# Fitting a nanobody to a plasmid stabilization protein

The starting design is a 123-residue nanobody that lies across helices and a strand of its target, a plasmid stabilization protein from Elstera cyanobacteriorum.

Target: MGLAHRLLIRPVAETDLATLGDYLAARYGETVALGALSKIEHVAALITETPQLGRSLDEILQGIRCFPCGPSLIFYQVTDTAVDIVRVLDARRDWIKLLLSAL

Starting nanobody: QVQLQESGGGLVQAGGSLRLSCTTSGLDLSRKTLSWFRQAPGEEREFVGAIRWSGGSTDYADSVKGRFTISRDNAKNTFYLQMNSLKTEDTAVYYCAATVFYSARGPNMYSYWGQGTQVTVSS

The predicted pose of the binder on its target:
Amino acid sequence: MGLAHRLLIRPVAETDLATLGDYLAARYGETVALGALSKIEHVAALITETPQLGRSLDEILQGIRCFPCGPSLIFYQVTDTAVDIVRVLDARRDWIKLLLSAL
Amino acid sequence: QVQLQESGGGLVQAGGSLRLSCTTSGLDLSRKTLSWFRQAPGEEREFVGAIRWSGGSTDYADSVKGRFTISRDNAKNTFYLQMNSLKTEDTAVYYCAATVFYSARGPNMYSYWGQGTQVTVSS
């Protein structure tokens, strides 16, 4: 049964990934940057296959889920047909403020 | 708004060549993997190949390796699929697509899609 969710990514989340990639490449080199982004890619695939893997954060923002990937948190929402990546943020930042400001 | 639009599809004889173009707008290609997929009637959408942003490395499905070549021209917001030595089994609707993920092959990992262009290879 081909009932897999489609992956959608908000423009701000694409910027998050590009910023992370640029930062890591500049500081540690492209191999490290690609490794980190590859881990995020793997987690995004897992979330798309099994959308309920992430923790519900309804008390902060209705319908949002969160799944960790190394130092990053992946924030996403789930519809009947899609997983929508809202943000990808460093867990040590004030991500509650950043998540709410993306609205 | 983001748009991807394929062009260059058509009818070609087996053994022939065809070049598809995908023109993009509203999309920053600097950290995108750009891919071609195809779909024959009654089948699932199939990965054909991808070109990555770092070093321009490419990845191809085994069924097209050595016959198809993907290239990109970021200045023109365009990428291409050169199809050589075409076979009747290459007949399909071809879609261009883009993702932020470097190694993605699955269509569910691609967020940006064109509308498709028909390629028909006659014997």

The binder's CDR3 loop meets the target's strand at L7 and its helices around E14 and E41. CDR1 offers positive charges to target acids, and CDR2 touches target L34. Numbering is sequential along each chain, without an antibody scheme.

All structures and binding effects here are computed rather than measured. Each trial makes swaps in the incumbent, the best design so far.

## CDR3 and its neighbouring loops

Trial 1. Binder V100 rests against target E14 and L17, while A104 hydrogen-bonds through its backbone to target E41. Up, down or flat: binding after V100A+A104S?

Prediction: Down. S104 keeps the backbone bond, but A100 no longer reaches L17, which may explain the decline. Elsewhere, binder W53 gains contact with target L37, and binder R31 loses its salt bridge to target E30.

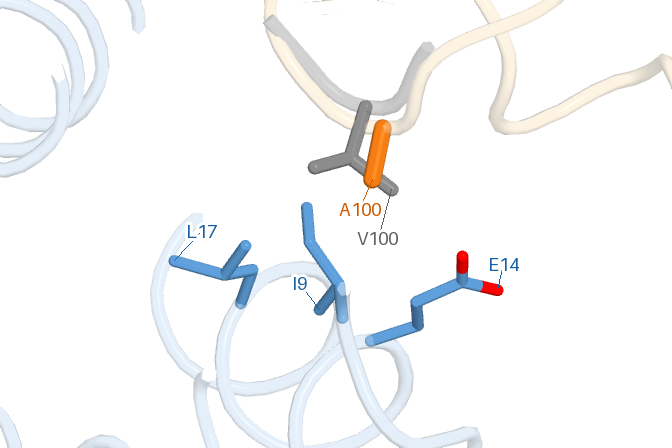
V100A beside target I9, E14 and L17, with the old side chain gray, the new one orange and target residues blue. The close-ups each come from a single predicted structure, whose polar contacts are dashed; the text goes by what most predictions agree on, which may be fewer bonds.

Trial 2. Binder R31 touches target A18 and G21 and forms salt bridges with D22 and E30. Binder N108 bonds backbone to backbone with target L7 and touches T48. True or false: R31T+N108Y outperforms the incumbent?

Prediction: False, it falls far short. The model finds no reliable pose. Lost charge or added bulk could be responsible.

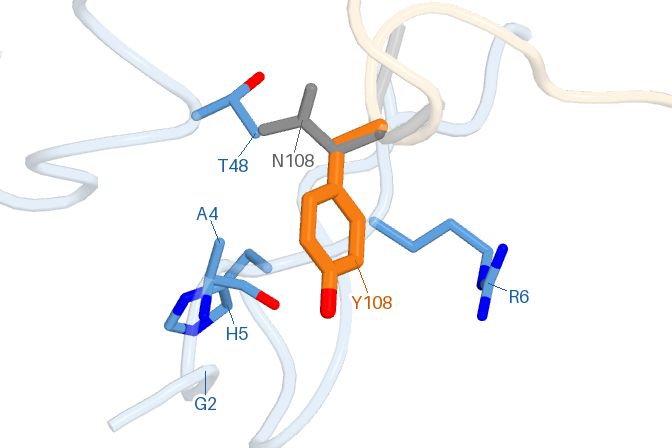
N108Y overlaid on the incumbent's pose, near target H5, R6 and T48.

Trial 3. Binder Y112 touches and hydrogen-bonds to target E14, while N108 pairs with the target's strand. Can I order N108V+Y112F without losing binding?

Prediction: No, binding likely drops sharply, and the pose becomes uncertain. Phenylalanine lacks the hydroxyl that suits E14, though valine may share the blame.

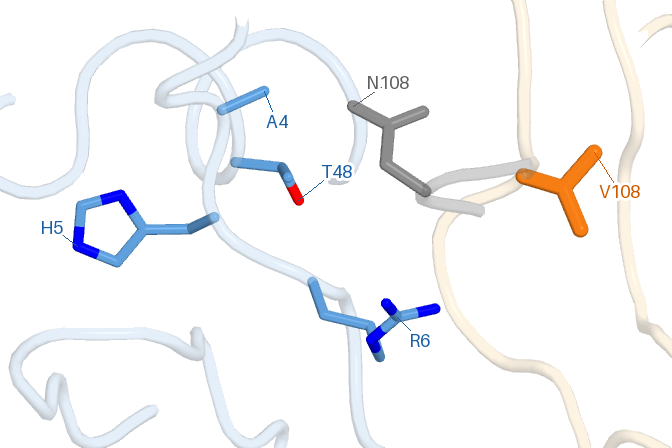
N108V overlaid on the incumbent's pose, near target H5, R6 and T48.

Trial 4. Binder R31 pairs with target D22 and E30, and binder Y112 with target E14. True or false: R31I+Y112F strengthens binding?

Prediction: False, binding gets much weaker, with no dependable placement. Both swaps remove partners for target acids, a plausible cause.

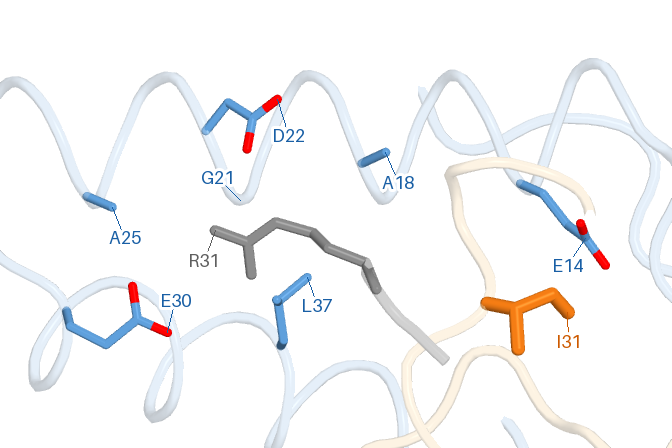
R31I overlaid on the incumbent's pose, near target A18, D22 and E30.

Trial 5. Binder S54 only grazes target E30, while N108 meets target L7 and T48. What would you anticipate from S54N+N108Y?

Prediction: A steep decline. N54 gains a hydrogen bond to E30, and Y108 keeps the backbone bond but leaves T48. Binder M109 loses target A44, and binder S111 its bond to L7, suggesting that the bulky tyrosine unsettles its neighbours.

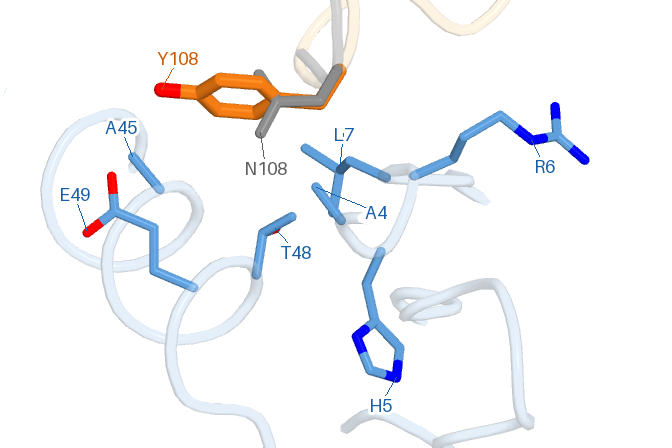
N108Y beside target R6, L7 and T48.

Trial 6. Binder F101 nestles among target L7, I9, E41 and A44, and the backbone of binder S103 bonds to E41. What's the verdict on F101Q+S103G?

Prediction: Strongly unfavourable, with no settled pose. Glutamine probably suits this largely greasy patch poorly, and glycine may loosen the loop.

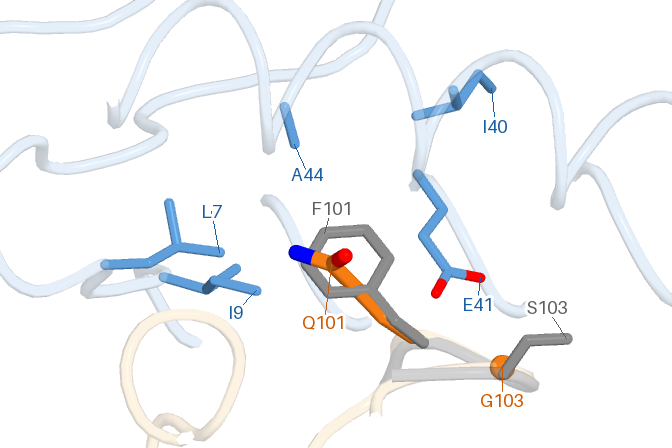
F101Q+S103G overlaid on the incumbent's pose, near target L7, I9, E41 and A44.

## The strand edge and adjoining helix

Trial 7. Binder S111 hydrogen-bonds to the backbone of target L7, a residue that binder F101 also touches. Up, down or flat: binding after F101D+S111E?

Prediction: Far down, and the model cannot place the binder reliably. Losing the ring and adding negative charges near an acidic surface could both hurt.

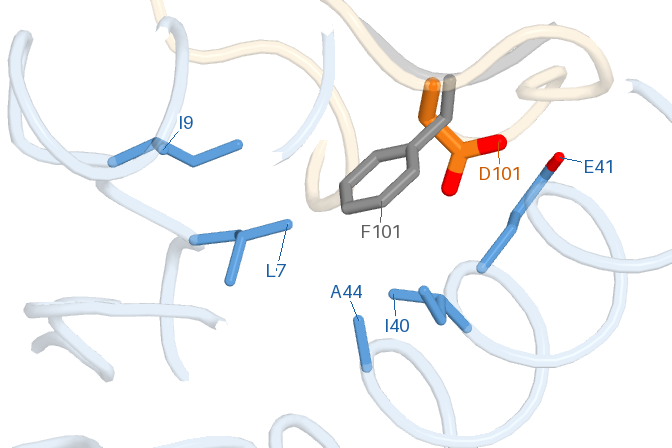
F101D overlaid on the incumbent's pose, near target L7, I9 and E41.

Trial 8. Binder K32 forms a salt bridge with target E14, and M109 lies against target L7, A44 and A45. True or false: K32Y+M109L outperforms the incumbent?

Prediction: False, it does much worse, with an uncertain pose. Tyrosine cannot replace the charge, and branched leucine may fit less well than flexible methionine.

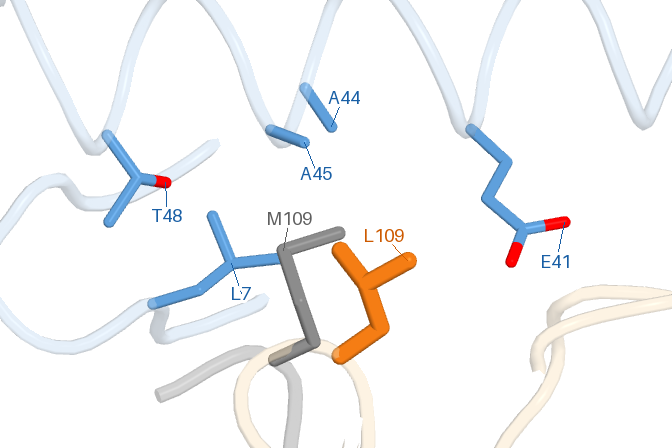
M109L beside target L7, A44 and A45.

Trial 9. Binder W53 leans on target L34, and S111 bonds to the target's L7 backbone. Can I order W53N+S111M without losing binding?

Prediction: Yes, binding should improve, and this variant becomes the incumbent. M111 lies along target L7, L8 and I9, while N53 makes no lasting contact. Binder R31 loses target E30, and binder V100 loses target L17. The new nonpolar packing plausibly outweighs these losses, although neither swap is tested alone.

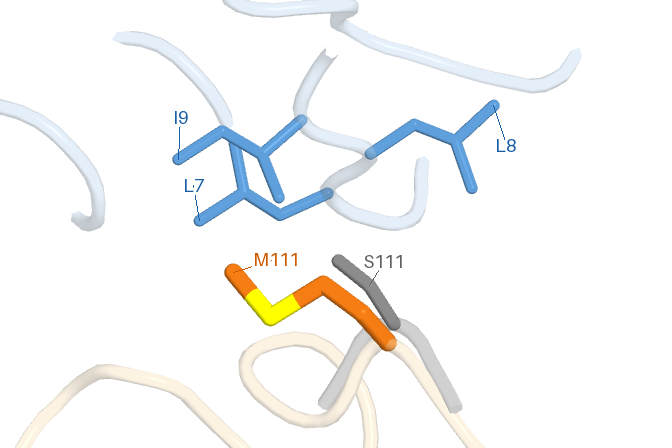
S111M beside target L7, L8 and I9.

Trial 10. Binder S103 and N108 make backbone hydrogen bonds to target E41 and L7, respectively. True or false: S103Y+N108T strengthens binding?

Prediction: True, binding improves, and both swaps join the incumbent. The backbone bonds survive, and Y103 adds packing against target L34, S38 and E41. Covering more helix is a likely reason, though T108 may contribute.

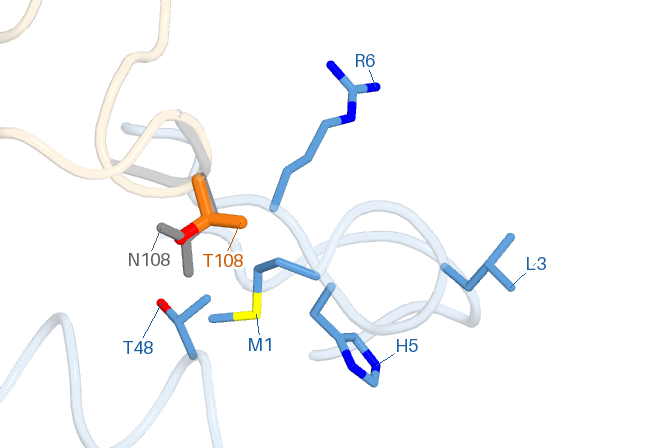
N108T beside target H5, R6 and T48.

## The helical face around E41 and E14

Trial 11. Binder F101 now contacts target L7, E41 and A44, while binder Y110 just brushes L7. What would you anticipate from F101L+Y110K?

Prediction: A large decline, with no trustworthy pose. Leucine is nonpolar too, so shape may matter here, but the lysine's effect cannot be separated.

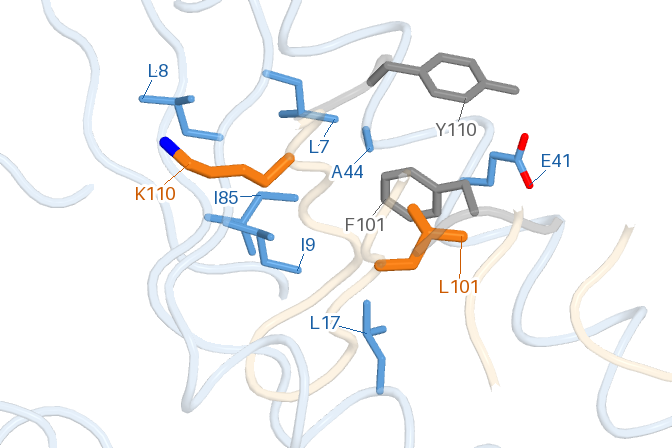
F101L+Y110K overlaid on the incumbent's pose, near target L7, E41 and A44.

Trial 12. Binder F101 sits against target L7, E41 and A44, and the backbone of binder A104 bonds to E41. What's the verdict on F101Y+A104E?

Prediction: Unfavourable, with much weaker binding and no clear placement. The hydroxyl may be awkward to bury, and the new glutamate may repel E41.

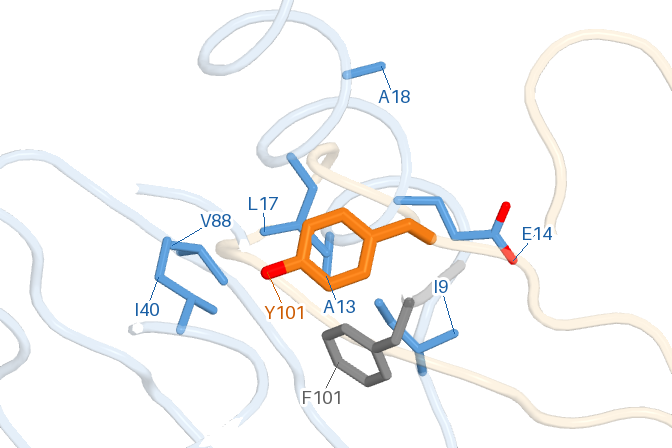
F101Y overlaid on the incumbent's pose, near target I9, E14, L17 and I40.

Trial 13. Binder A104 and Y112 hydrogen-bond to target E41 and E14, respectively. Up, down or flat: binding after A104G+Y112M?

Prediction: Sharply down, leaving the pose unresolved. Methionine cannot replace tyrosine's bond, and glycine may make the loop too mobile.

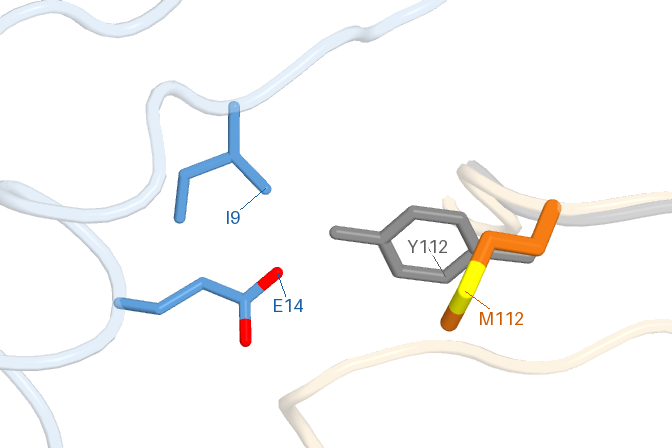
Y112M overlaid on the incumbent's pose, near target I9 and E14.

Trial 14. Binder Y103 covers target L34, S38 and E41 and, like binder A104, bonds to E41 through its backbone. True or false: Y103K+A104H outperforms the incumbent?

Prediction: False, it trails badly. H104 touches and hydrogen-bonds to E41, and binder Y102 gains target L37, but K103 has no stable contact. A positive charge apparently cannot make up for the lost ring and backbone bonds.

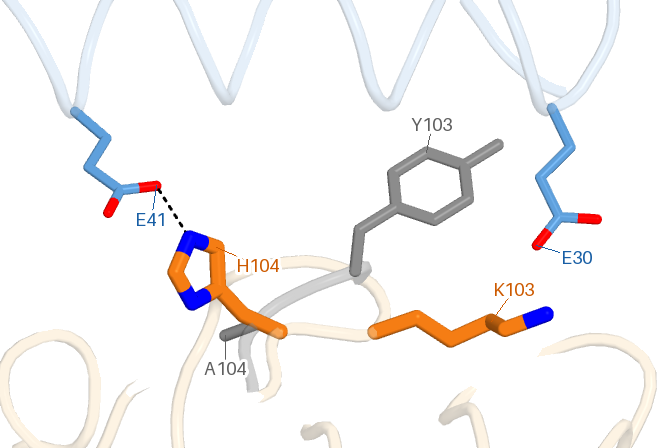
Y103K+A104H near target E30 and E41, with the old binder overlaid on the new pose.

Trial 15. Binder Y102 touches target L34 and bonds through its backbone to E41, while binder Y112 bonds to target E14. Can I order Y102F+Y112F without losing binding?

Prediction: No, binding likely drops. F102 preserves its contacts, but F112 scarcely reaches E14, which points to the missing hydroxyl at 112 as the likelier cause.

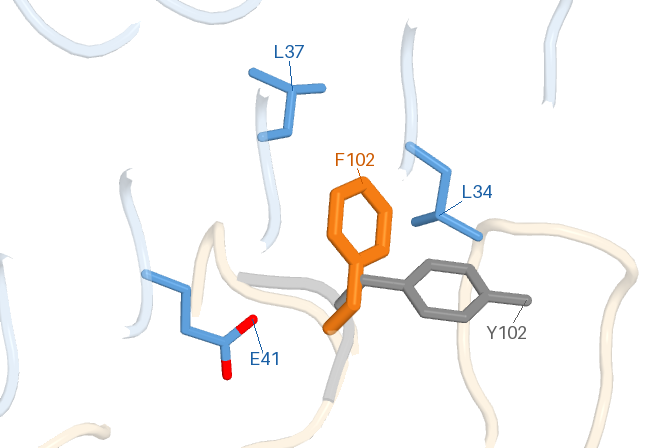
Y102F beside target L34, L37 and E41.

Trial 16. Binder M109 rests on target L7, A44 and A45, and Y112 bonds to target E14. True or false: M109G+Y112W strengthens binding?

Prediction: False, binding weakens greatly. G109 hardly meets L7, and W112 trades the E14 bond for contact with target I9. Binder F101 shifts from target L7 to I40, and binder Y102 and T108 lose their backbone bonds, suggesting that the whole loop slips.

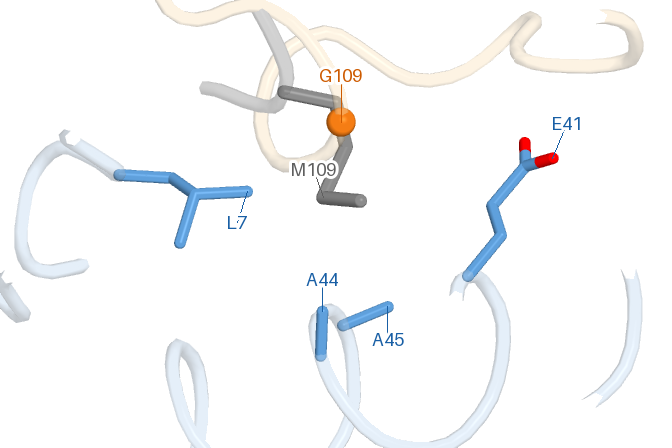
M109G beside target L7, A44 and A45.

Trial 17. Binder F101 presses on target L7, E41 and A44, while binder Y110 skims L7. What would you anticipate from F101Y+Y110W?

Prediction: A severe decline, with no reliable pose to explain it. F101Y fares poorly with both partners tried, which casts suspicion on its hydroxyl without isolating it.

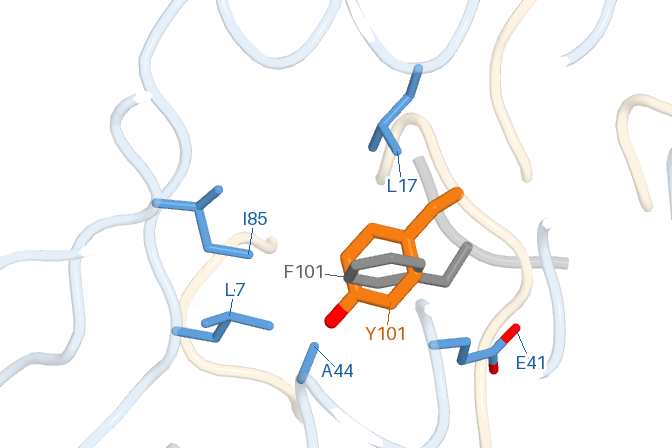
F101Y overlaid on the incumbent's pose, near target L7, E41 and A44.

Trial 18. Binder K32 pairs with target E14, and Y103 lies across target L34, S38 and E41. What's the verdict on K32Y+Y103S?

Prediction: Unfavourable, with far weaker binding. Y32 touches and hydrogen-bonds to E14, S103 keeps only the backbone bond, and binder F101 regains target I9. Losing the salt bridge and helix packing probably outweighs those gains.

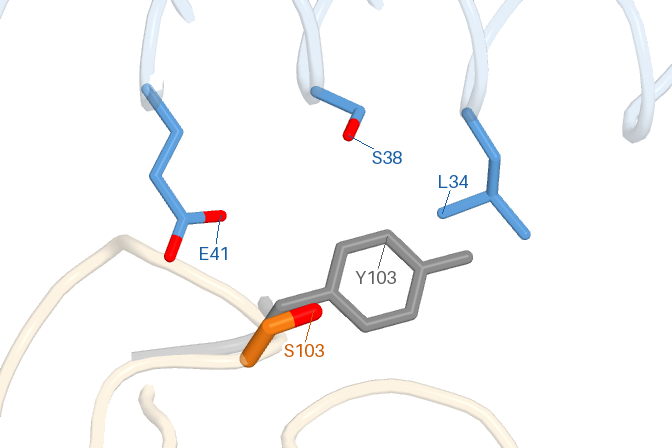
Y103S beside target L34, S38 and E41.

## The whole interface

The best design is that of trial 10, carrying W53N+S103Y+N108T+S111M. It is predicted to bind better than the start, with moderate confidence in its modelled interface.

Final nanobody: QVQLQESGGGLVQAGGSLRLSCTTSGLDLSRKTLSWFRQAPGEEREFVGAIRNSGGSTDYADSVKGRFTISRDNAKNTFYLQMNSLKTEDTAVYYCAATVFYYARGPTMYMYWGQGTQVTVSS

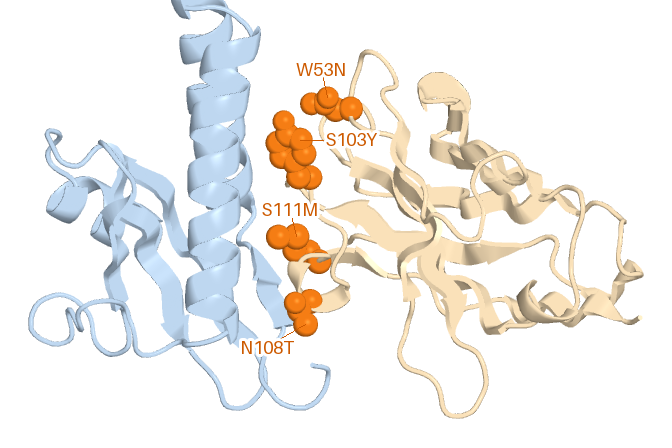
The final complex, with the target pale blue, the binder pale orange and side chains that differ from the start as orange spheres.

The predictions favor a CDR3 that combines nonpolar packing with backbone hydrogen bonds. Binder F101 and M109 span target L7 and A44, M111 follows the target's strand, and aromatic rings at binder 102 and 103 cover the helix near target L34. The backbone of binder 102–104 holds target E41, while binder 108, compact threonine in the best design, pairs with the strand.

Target acids call for positive or polar partners: binder R31 for D22, and binder K32 and the Y112 hydroxyl for E14. The ring at binder 53 appears dispensable, at least alongside M111.

Because every swap comes paired, these preferences are inferences. The predictions favor keeping phenylalanine at binder 101 and avoiding lost charge at 31 or 32, a lost hydroxyl at 112, tyrosine at 108, smaller side chains at 100, 103 or 109, and new acids near target E41.